The starting design is an antibody Fv that sits across a helix of a SPOR domain-containing protein from Moorena, also reaching the neighbouring strands.

Target: MSYSQRLYPWALIRLLPKMQRMVVRRFRNRSDAEGHLQALKRLMPDEKFIIIFDLPDPMEGESTDDESTDEES

Starting design: VH: QVQLVQSGAEVKKPGASVKVSCKASGYTFIRRYIHWVRQAPGQGLEWMGWIRPNFGKTNYAQKFQGRVTMTRDTSISTAYMELSRLRSDDTAVYYCARFTIVDPDNYSLALDYWGQGTLVTVSS VL: DIQMTQSPSSLSASVGDRVTITCRASQSIYDVLNWYQQKPGKAPKLLIYAASSLQSGVPSRFSGSGSGTDFTLTISSLQPEDFATYYCQQSYSDPWTFGQGTKVEIK

Predicted starting complex, target first:
Amino acid sequence: MSYSQRLYPWALIRLLPKMQRMVVRRFRNRSDAEGHLQALKRLMPDEKFIIIFDLPDPMEGESTDDESTDEES
Amino acid sequence: QVQLVQSGAEVKKPGASVKVSCKASGYTFIRRYIHWVRQAPGQGLEWMGWIRPNFGKTNYAQKFQGRVTMTRDTSISTAYMELSRLRSDDTAVYYCARFTIVDPDNYSLALDYWGQGTLVTVSS
Amino acid sequence: DIQMTQSPSSLSASVGDRVTITCRASQSIYDVLNWYQQKPGKAPKLLIYAASSLQSGVPSRFSGSGSGTDFTLTISSLQPEDFATYYCQQSYSDPWTFGQGTKVEIK
């Protein structure tokens, strides 16, 4: 989980067949996520989109034994 | 490496029709909408409509309803815009542009690649 | 239709200047706003999408901000290659519409 993901906790998600899902874009506030959702639904009315509040668990985003950068690990 | 290459400049008489082509390469043609935007000399940009290449669904700006037809040939990754009953105020550079929506890494509701433009001059 | 109004219509600036261009939508478009650069005889080039996201390959001196109806494009230190016309464009609702453009000229 990257630093930018902690700053942008609202995720716009596209639901795909076979229980797959894809993060479309992350947002700092829900209002802008809703605006993108509305625009996508007009253009792609047969696609399914949802908005979730998705913050990383602080302990999950940081590993004491991992020497990788503070990007999603 | 994404390219949109348009057909050459055209000179037309009022009342005629013009068909501009836009050949796409460097990406999967049927996965992206193609928009058409024009620009009259010394003027700003005017949206004309889009085509969704997979099944050929179109959406035209109301100003051009009844005069514009957007088509594509998926076998050669080419989109077309035909404008009929031309008037002198249809003189413009006509652009095709790719609309990016469905990309795992970059969902932007924007026109990310543009053709070089096609000048259509309508004069008596 | 959603009207997009840019200000100013033109401006003169020197290399190194900070340049600010504004765009106002006639109703809320959230952050579904794009900025394009166009040089004479060339096609427009996407700079900013979703109000503030920088397109790949665009220099970091370009930045965008705003949401709702009021948006800003900023060039922090103007370079010789930045003299061009800039357009905002909403893709929130059909028909998609452009601002009238802002021409940035050398002083």
């Amino acid at each position: 989980m990257s630093y930018s993901q902690r700053l942008y906790p609202w995720a716009l998600i596209r639901l795909l067949p076979k229980m797959q899902r894809m993060v479309v874009r992350r947002f700092r506030n829900r209002s802008d996520a809703e605006g993108h959702l509305q625009a996508l639904k007009r253009l792609m009315p047969d696609e399914k989109f949802i908005i979730i509040f998705d913050l990383p668990d602080p302990m999950e985003g940081e590993s004491t034994d991992d020497e990788s950068t503070d990007e999603e690990s | 490496q994404v390219q949109l290459v348009q057909s050459g400049a055209e000179v037309k008489k009022p009342g005629a029709s013009v068909k501009v082509s836009c050949k796409a390469s460097g990406y999967t043609f049927i996965r992206r909408y193609i928009h058409w935007v024009r620009q009259a000399p010394g003027q700003g940009l005017e949206w004309m409509g889009w085509i969704r290449p997979n099944f050929g669904k179109t959406n035209y700006a109301q100003k051009f309803q009844g005069r514009v037809t957007m088509t594509r040939d998926t076998s050669i990754s080419t989109a077309y815009m035909e404008l009929s009953r031309l008037r002198s105020d249809d003189t413009a550079v006509y652009y095709c542009a790719r609309f990016t929506i469905v990309d795992p890494d970059n969902y932007s509701l924007a026109l990310d690649y543009w053709g070089q433009g096609t000048l259509v001059t309508v004069s008596s | 239709d959603i009207q997009m109004t840019q200000s100013p219509s033109s401006l003169s600036a020197s290399v190194g200047d900070r340049v600010t261009i504004t765009c106002r939508a006639s109703q809320s478009i959230y952050d579904v706003l794009n900025w394009y650069q166009q040089k004479p005889g060339k096609a427009p080039k996407l700079l900013i999408y979703a109000a503030s996201s920088l397109q790949s390959g665009v220099p970091s001196r370009f930045s965008g901000s705003g949401s709702g109806t009021d948006f800003t494009l900023t060039i922090s230190s103007l370079q010789p290659e930045d003299f061009a016309t800039y357009y905002c464009q909403q893709s929130y609702s059909d028909p998609w519409t452009f601002g009238q453009g802002t021409k940035v000229e050398i002083k």

Binder residues carry HC for heavy chain or LC for light chain, and all others belong to the target. Numbering is sequential along each chain and follows no antibody scheme. All structures and binding outcomes here are computational predictions, and none comes from an assay.

LC Tyr30, LC Val32 and LC Tyr92 lie along the helix between Ser31 and Arg42. At its end, Leu43 is surrounded by HC Tyr33, HC Trp50, HC Phe99 and LC Trp96, while CDR-H3 extends to Met22 and Val24. This design is the first reference, meaning the best so far, on which a mutant is built and against which it is judged.

## Mutant 1

HC Tyr107 lies against Met22, Val24 and Leu40, LC Asp31 hydrogen-bonds to His36 beside the like-charged Asp32, and LC Ser91 grazes Ala39. Is it true that HC Tyr107→Asn, LC Asp31→Ala and LC Ser91→Asn would impair recognition?

True, recognition is predicted to suffer. HC Asn107 hydrogen-bonds to the Val24 backbone but loses Met22 and Leu40. LC Ala31 touches only Asp32, and LC Asn91 still grazes Ala39. The lost packing and His36 bond probably outweigh any relief from charge repulsion.

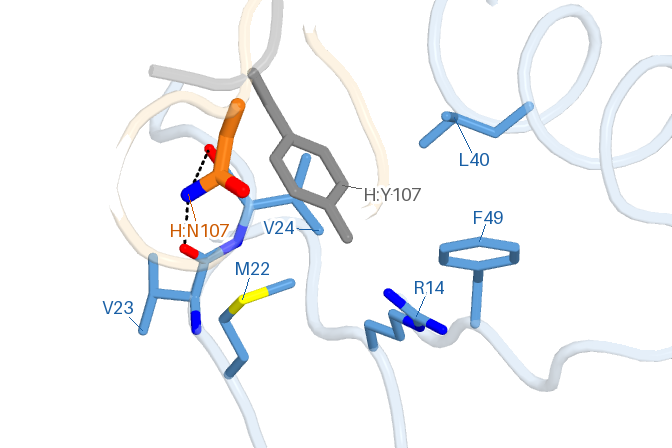
HC Tyr107→Asn near Met22, Val24 and Leu40, with the old side chain gray, the new one orange and target residues blue. These views use one predicted model apiece and draw its polar contacts as dashes; the description keeps to bonds found in a majority of the models.

## Mutant 2

LC Val32 in CDR-L1 rests on His36, and LC Ser91 in CDR-L3 just reaches Ala39. What is the likely effect of LC Val32→Phe with LC Ser91→Leu?

A gain in predicted binding, making this the reference. LC Phe32 spans His36, Ala39, Leu40 and Leu43, and LC Leu91 also meets Leu43. The larger hydrophobic pair plausibly covers the helix's nonpolar face better. The pose shifts too: HC Tyr33 and HC Trp50 gain Pro45 while giving up, respectively, a hydrogen bond and packing at Leu43. HC Tyr107 gains Arg14, and HC Ile101 leaves Met44.

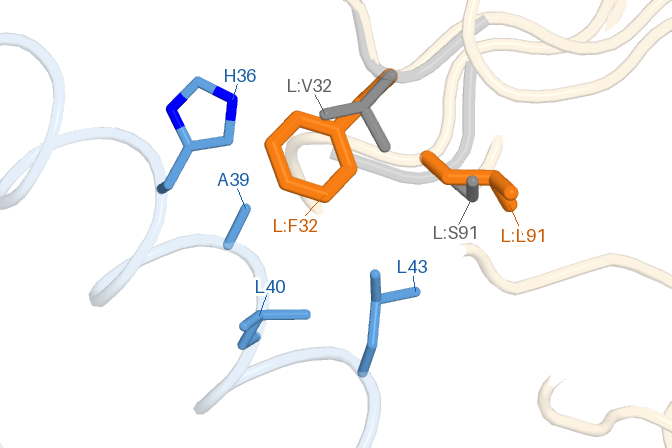
LC Val32→Phe and LC Ser91→Leu by His36, Ala39, Leu40 and Leu43, with the old binder laid onto the new pose.

## Mutant 3

HC Arg31 has no lasting contact, HC Arg52 forms a salt bridge with Asp46, and LC Trp96 covers Arg42 and Leu43. Are HC Arg31→Asn, HC Arg52→Asn and LC Trp96→Phe likely to raise or lower affinity?

They are expected to lower it. HC Asn52 offers Asp46 only a hydrogen bond, LC Phe96 keeps Leu43 but loses Arg42, and HC Asn31 stays clear. The missing charge pair and the smaller ring could each contribute.

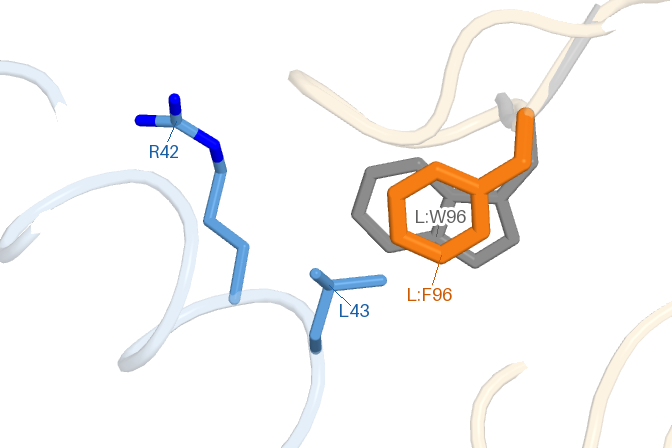
LC Trp96→Phe beside Arg42 and Leu43.

## Mutant 4

HC Tyr33 rests on Met44 and Pro45, HC Asn54 brushes Asp46, and LC Tyr92 touches Ala39 while its backbone hydrogen-bonds to Arg42. Do HC Tyr33→Glu, HC Asn54→Ile and LC Tyr92→Val favour or disfavour binding?

They strongly disfavour it in the prediction. No reliable pose emerges, so the new contacts are unknown. Removing both rings probably costs packing, and the glutamate may be repelled by Asp46.

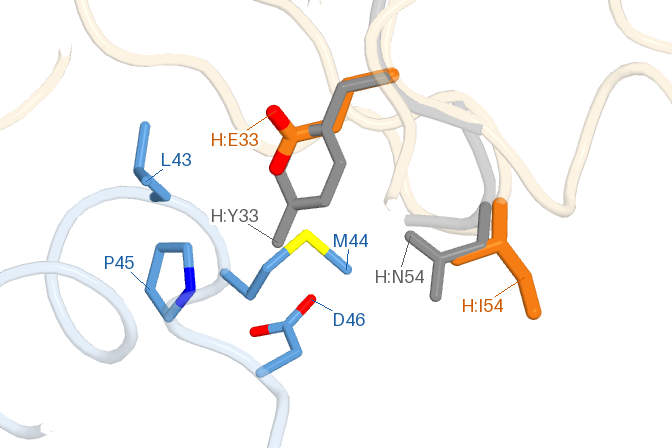
HC Tyr33→Glu and HC Asn54→Ile near Met44, Pro45 and Asp46, overlaid on the reference pose.

## Mutant 5

LC Tyr30 covers Asp32, Gly35 and His36, LC Phe32 continues along the helix to Leu43, and LC Leu91 joins it there. Do LC Tyr30→Trp, LC Phe32→Ile and LC Leu91→Val weaken the interaction?

Yes, the modelled interaction weakens greatly, and the binder cannot be placed with confidence. All the replacements are hydrophobic, which suggests that shape matters: the β-branched residues may fall short of the helix, while tryptophan may crowd it.

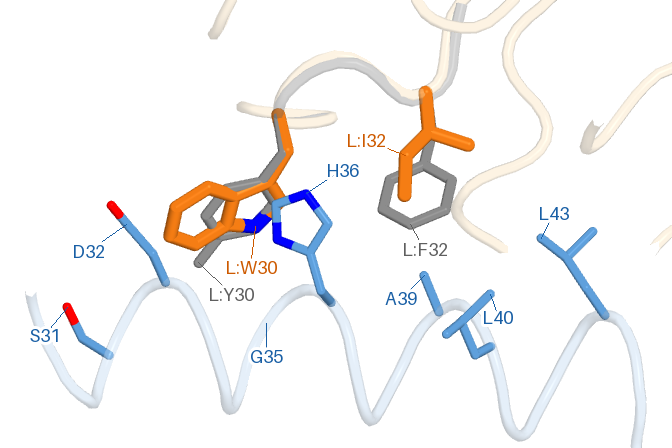
LC Tyr30→Trp and LC Phe32→Ile along Gly35, His36, Ala39 and Leu40, overlaid on the reference pose.

## Mutant 6

HC Phe99 contacts Leu43, HC Leu109 contacts Leu43 and Met44, and LC Ser93 lies against Arg42. Where does a mutant with HC Phe99→Leu, HC Leu109→Ala and LC Ser93→Asp stand relative to the reference?

Ahead in predicted binding, so it becomes the reference. LC Asp93 forms a salt bridge with Arg42, while HC Leu99 and HC Ala109 only skim the target. Elsewhere, HC Tyr33 hydrogen-bonds to the Asp46 backbone, HC Tyr107 hydrogen-bonds to Arg14, and HC Ile101 regains Met44. The charge pair may help, and the smaller side chains may let CDR-H3 settle, but their shares cannot be separated.

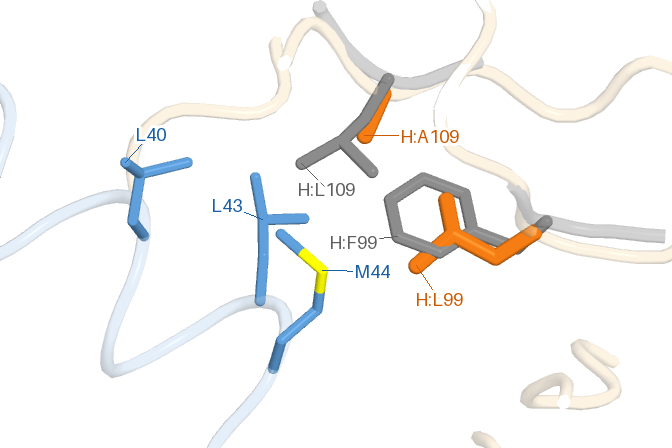
HC Leu109→Ala and HC Phe99→Leu near Leu40, Leu43 and Met44.

## Mutant 7

HC Pro104 has no stable contact, LC Tyr30 covers Asp32, Gly35 and His36, and LC Asp31 now pairs with Arg25 while hydrogen-bonding to His36. Is it true that HC Pro104→Glu, LC Tyr30→His and LC Asp31→Leu would impair recognition?

True, computed recognition is poorer. HC Glu104 only grazes Met22, LC His30 skims Asp32 and Gly35, and LC Leu31 hardly reaches Arg25. Thinner helix coverage and the lost salt bridge are likely causes.

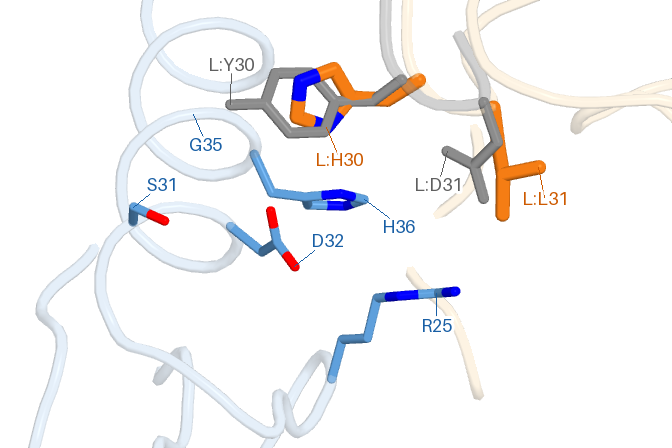
LC Tyr30→His and LC Asp31→Leu near Arg25, Asp32, Gly35 and His36.

## Mutant 8

Neither HC Phe55 in CDR-H2 nor HC Asp103 in CDR-H3 touches the target consistently. What is the likely effect of HC Phe55→Asn with HC Asp103→Glu?

A large loss in predicted binding. HC Asn55 brushes Asp46, HC Glu103 stays clear, and HC Tyr107 loses its packing against Met44 and Phe49. The mutated residues' own contacts do not explain the drop, though a change in loop shape might.

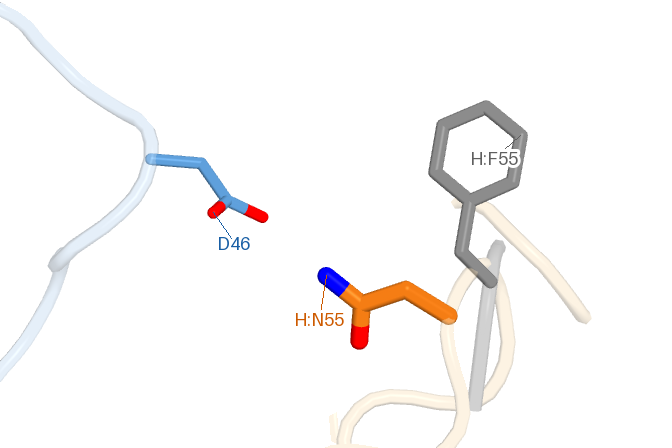
HC Phe55→Asn near Asp46.

## Mutant 9

HC Arg52 pairs with Asp46, and LC Trp96 lies over Arg42 and Leu43. Is a mutant with HC Arg52→Tyr and LC Trp96→Leu likely to gain or lose affinity?

It is predicted to lose affinity. HC Tyr52 lies against Pro45 and Asp46 and hydrogen-bonds to the latter, while LC Leu96 scarcely reaches Arg42. HC Tyr33 trades Met44 and Asp46 for Arg42 and Leu43, and HC Trp50 loses Pro45. As in mutant 3, neutral hydrogen bonding seems unable to offset losing both the salt bridge and the large ring.

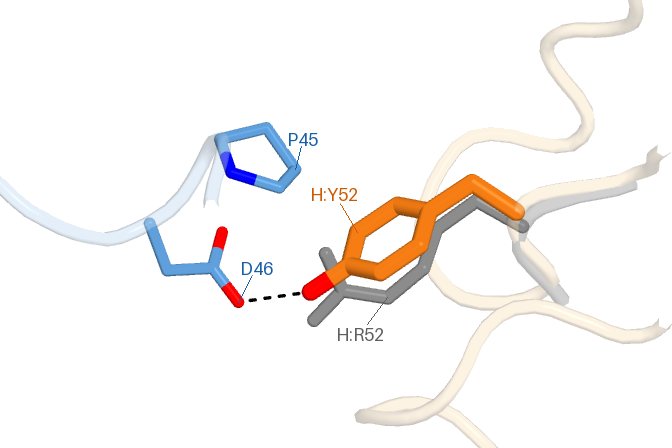
HC Arg52→Tyr by Pro45 and Asp46, with the old binder laid onto the new pose.

## Mutant 10

HC Tyr107 hydrogen-bonds to Arg14 amid Met22, Val24, Leu40, Met44 and Phe49. LC Tyr30 lies on the helix, and LC Asp93 pairs with Arg42. Do HC Tyr107→Phe, LC Tyr30→Phe and LC Asp93→Leu favour or disfavour binding?

They are computed to disfavour it heavily, leaving no dependable pose. Both rings survive, so the likely cost is polar: the hydroxyl groups, the carboxylate facing Arg42, or both.

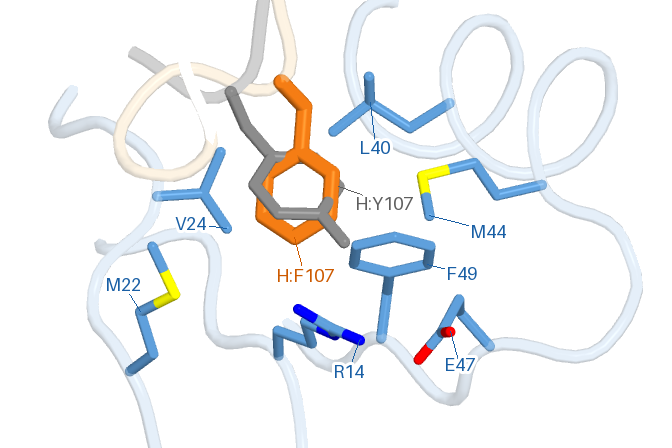
HC Tyr107→Phe among Arg14, Val24, Leu40, Met44 and Phe49.

## Mutant 11

HC Lys57 skims Pro45 and Asp46, LC Phe32 covers His36, Ala39, Leu40 and Leu43, and LC Leu91 meets Leu43. Do HC Lys57→Tyr, LC Phe32→Asn and LC Leu91→Ser weaken the interaction?

Yes, the predicted interaction is far weaker, and its geometry is uncertain. Small polar side chains probably make poor partners for the helix's leucines, although the added tyrosine could also matter.

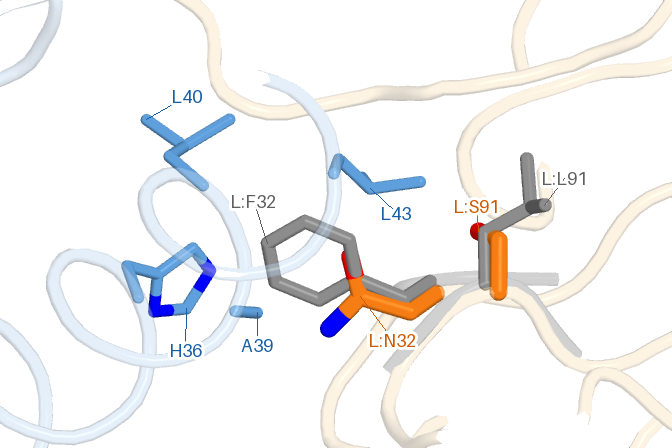
LC Phe32→Asn and LC Leu91→Ser facing His36, Ala39, Leu40 and Leu43, overlaid on the reference pose.

## Mutant 12

HC Tyr107 bonds to Arg14 from its hydrophobic patch, LC Leu91 touches Leu43, and LC Asp93 pairs with Arg42. Where do HC Tyr107→Phe, LC Leu91→Ser and LC Asp93→Gly put the binder relative to the reference?

Far behind in predicted binding, with no trustworthy placement. As in mutant 10, the groups that bond to both arginines are gone, and here reduced packing at Leu43 may add to the cost.

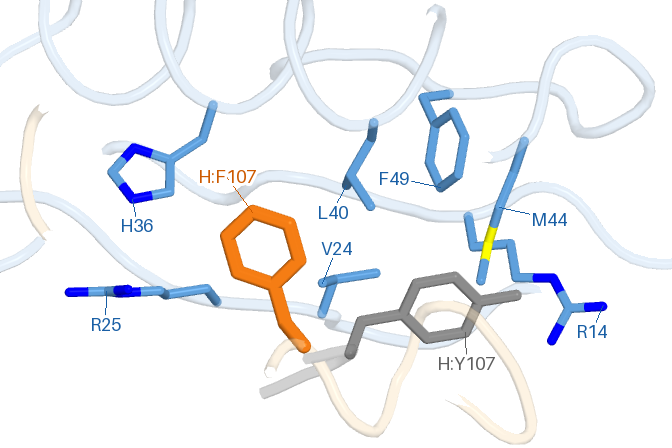
HC Tyr107→Phe near Arg14, Val24, Leu40 and Met44.

## Mutant 13

HC Leu99 grazes Leu43 and Met44, LC Phe32 spans the helix from His36 to Leu43, and LC Asp93 pairs with Arg42. Is it true that HC Leu99→Ile, LC Phe32→Leu and LC Asp93→Ala would impair recognition?

True, severe impairment is predicted, and no convincing complex forms. Leucine presumably cannot match the broad face of phenylalanine, and alanine cannot make the salt bridge.

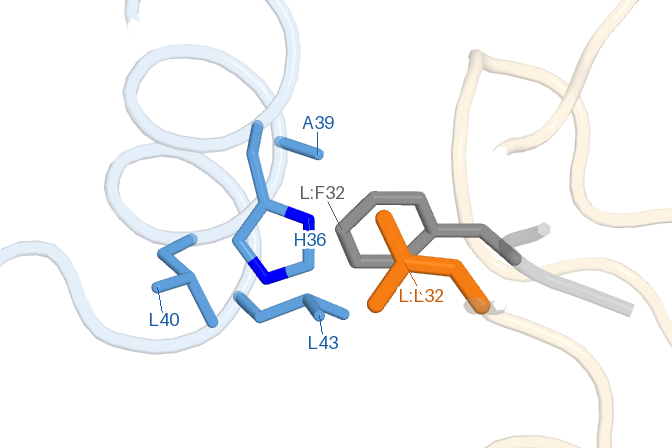
LC Phe32→Leu beside His36, Ala39, Leu40 and Leu43.

## Mutant 14

HC Tyr33 holds the Met44 to Asp46 loop, HC Tyr107 fills the patch beside Arg14, and LC Asp31 engages Arg25 and His36. What is the likely effect of HC Tyr33→His, HC Tyr107→Glu and LC Asp31→Glu?

A steep loss in computed binding, with the pose unresolved. Even with Arg14 nearby, a carboxylate probably suits the hydrophobic patch badly. The smaller histidine and the longer LC acid may also fit less well.

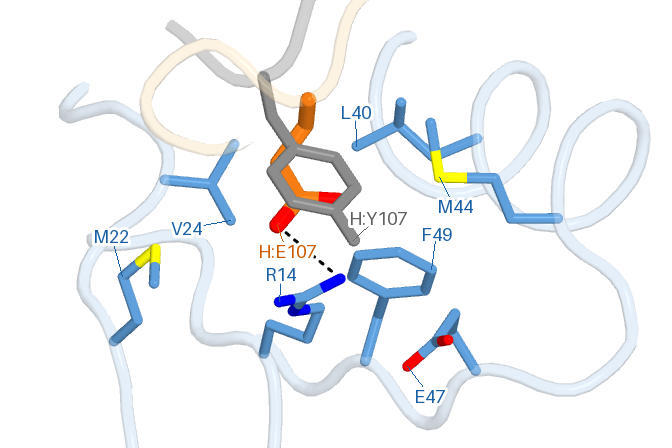
HC Tyr107→Glu among Arg14, Met22, Val24, Leu40, Met44 and Phe49.

## Mutant 15

HC Ile101 contacts Met44, HC Asn106 brushes Val24 and Arg25, and LC Tyr92 rests on Ala39 with its backbone bonded to Arg42. Are HC Ile101→Gln, HC Asn106→Arg and LC Tyr92→Ile likely to raise or lower affinity?

They are expected to lower it sharply, and new contacts cannot be assigned. Possible causes are a positive charge beside Arg25, a polar group against Met44 and the loss of a flat ring on the helix.

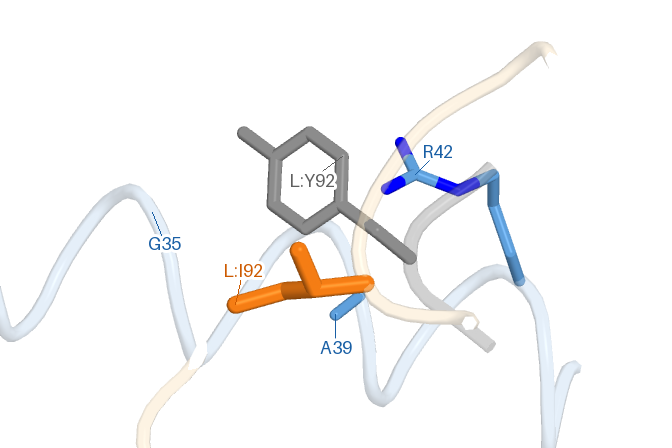
LC Tyr92→Ile near Gly35, Ala39 and Arg42.

## Mutant 16

HC Ile101, LC Leu91 and LC Asp93 engage Met44, Leu43 and Arg42, respectively. Do HC Ile101→Ala, LC Leu91→Ser and LC Asp93→Ser favour or disfavour binding?

They greatly disfavour modelled binding, and no clear pose remains. Trimming these side chains probably strips the end of the helix of both nonpolar cover and a charge partner.

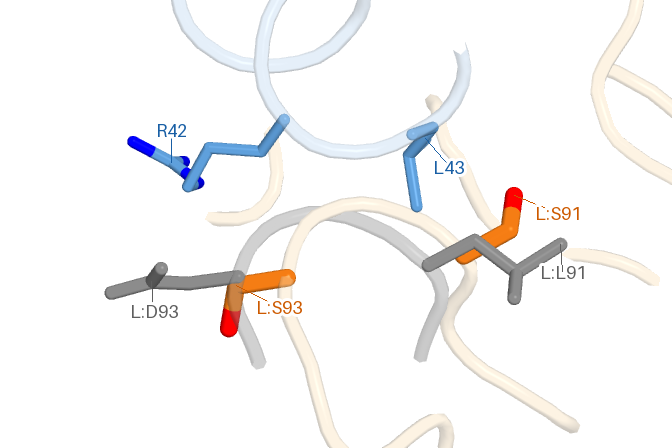
LC Asp93→Ser and LC Leu91→Ser beside Arg42 and Leu43.

## Mutant 17

HC Trp50 rests on Pro45, HC Ile101 touches Met44, and HC Pro104 has no persistent contact. Do HC Trp50→Phe, HC Ile101→Val and HC Pro104→Phe weaken the interaction?

No, the interaction is predicted to tighten, and this becomes the reference. HC Phe50 keeps Pro45, HC Val101 keeps Met44, and HC Phe104 finds no regular partner. Smaller hydrophobic residues seem sufficient against this loop, but the contacts do not explain the gain.

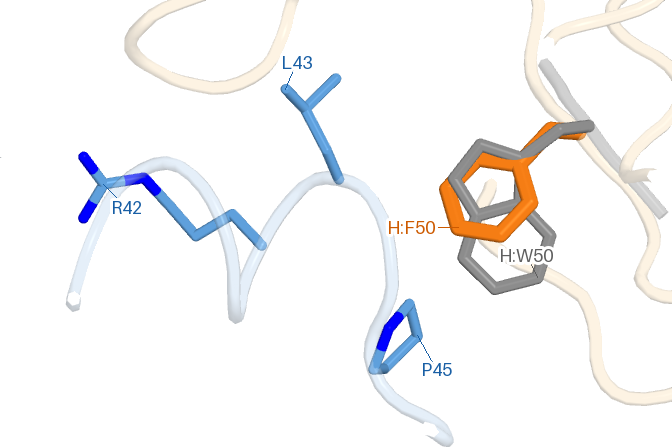
HC Trp50→Phe near Arg42, Leu43 and Pro45.

## What the target wants

Mutant 17 is the best design overall: VH: QVQLVQSGAEVKKPGASVKVSCKASGYTFIRRYIHWVRQAPGQGLEWMGFIRPNFGKTNYAQKFQGRVTMTRDTSISTAYMELSRLRSDDTAVYYCARLTVVDFDNYSAALDYWGQGTLVTVSS VL: DIQMTQSPSSLSASVGDRVTITCRASQSIYDFLNWYQQKPGKAPKLLIYAASSLQSGVPSRFSGSGSGTDFTLTISSLQPEDFATYYCQQLYDDPWTFGQGTKVEIK

It carries LC Val32→Phe and LC Ser91→Leu from mutant 2, HC Phe99→Leu, HC Leu109→Ala and LC Ser93→Asp from mutant 6, and its own HC Trp50→Phe, HC Ile101→Val and HC Pro104→Phe. Its predicted binding is far better than the starting design's, with moderate confidence in the interface.

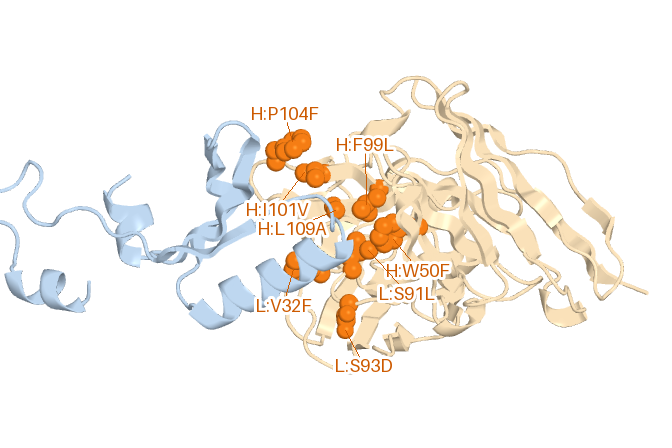
The final complex, with the target pale blue, the binder pale orange and side chains that differ from the start as orange spheres.

Because the mutations come in groups, preferences at single positions are inferences. The predictions favour broad hydrophobic cover of the helix: LC Phe32 across His36, Ala39, Leu40 and Leu43, LC Leu91 and LC Trp96 at Leu43, and the rings of LC Tyr30 and LC Tyr92 near Gly35. HC Tyr107 suits the adjoining patch, offering a ring to its nonpolar residues and a hydrogen bond to Arg14. Met44 and Pro45 take HC Tyr33 and the moderately sized HC Phe50 and HC Val101.

Around this core, the predictions favour complementary charges: LC Asp93 for Arg42, LC Asp31 for Arg25 and HC Arg52 for Asp46. They disfavour combinations that neutralise these partners, shrink the core residues or make them more polar. HC positions 99 and 109 tolerate less bulk, whereas changing HC Phe55 and HC Asp103 together is predicted to be costly, although neither steadily touches the target.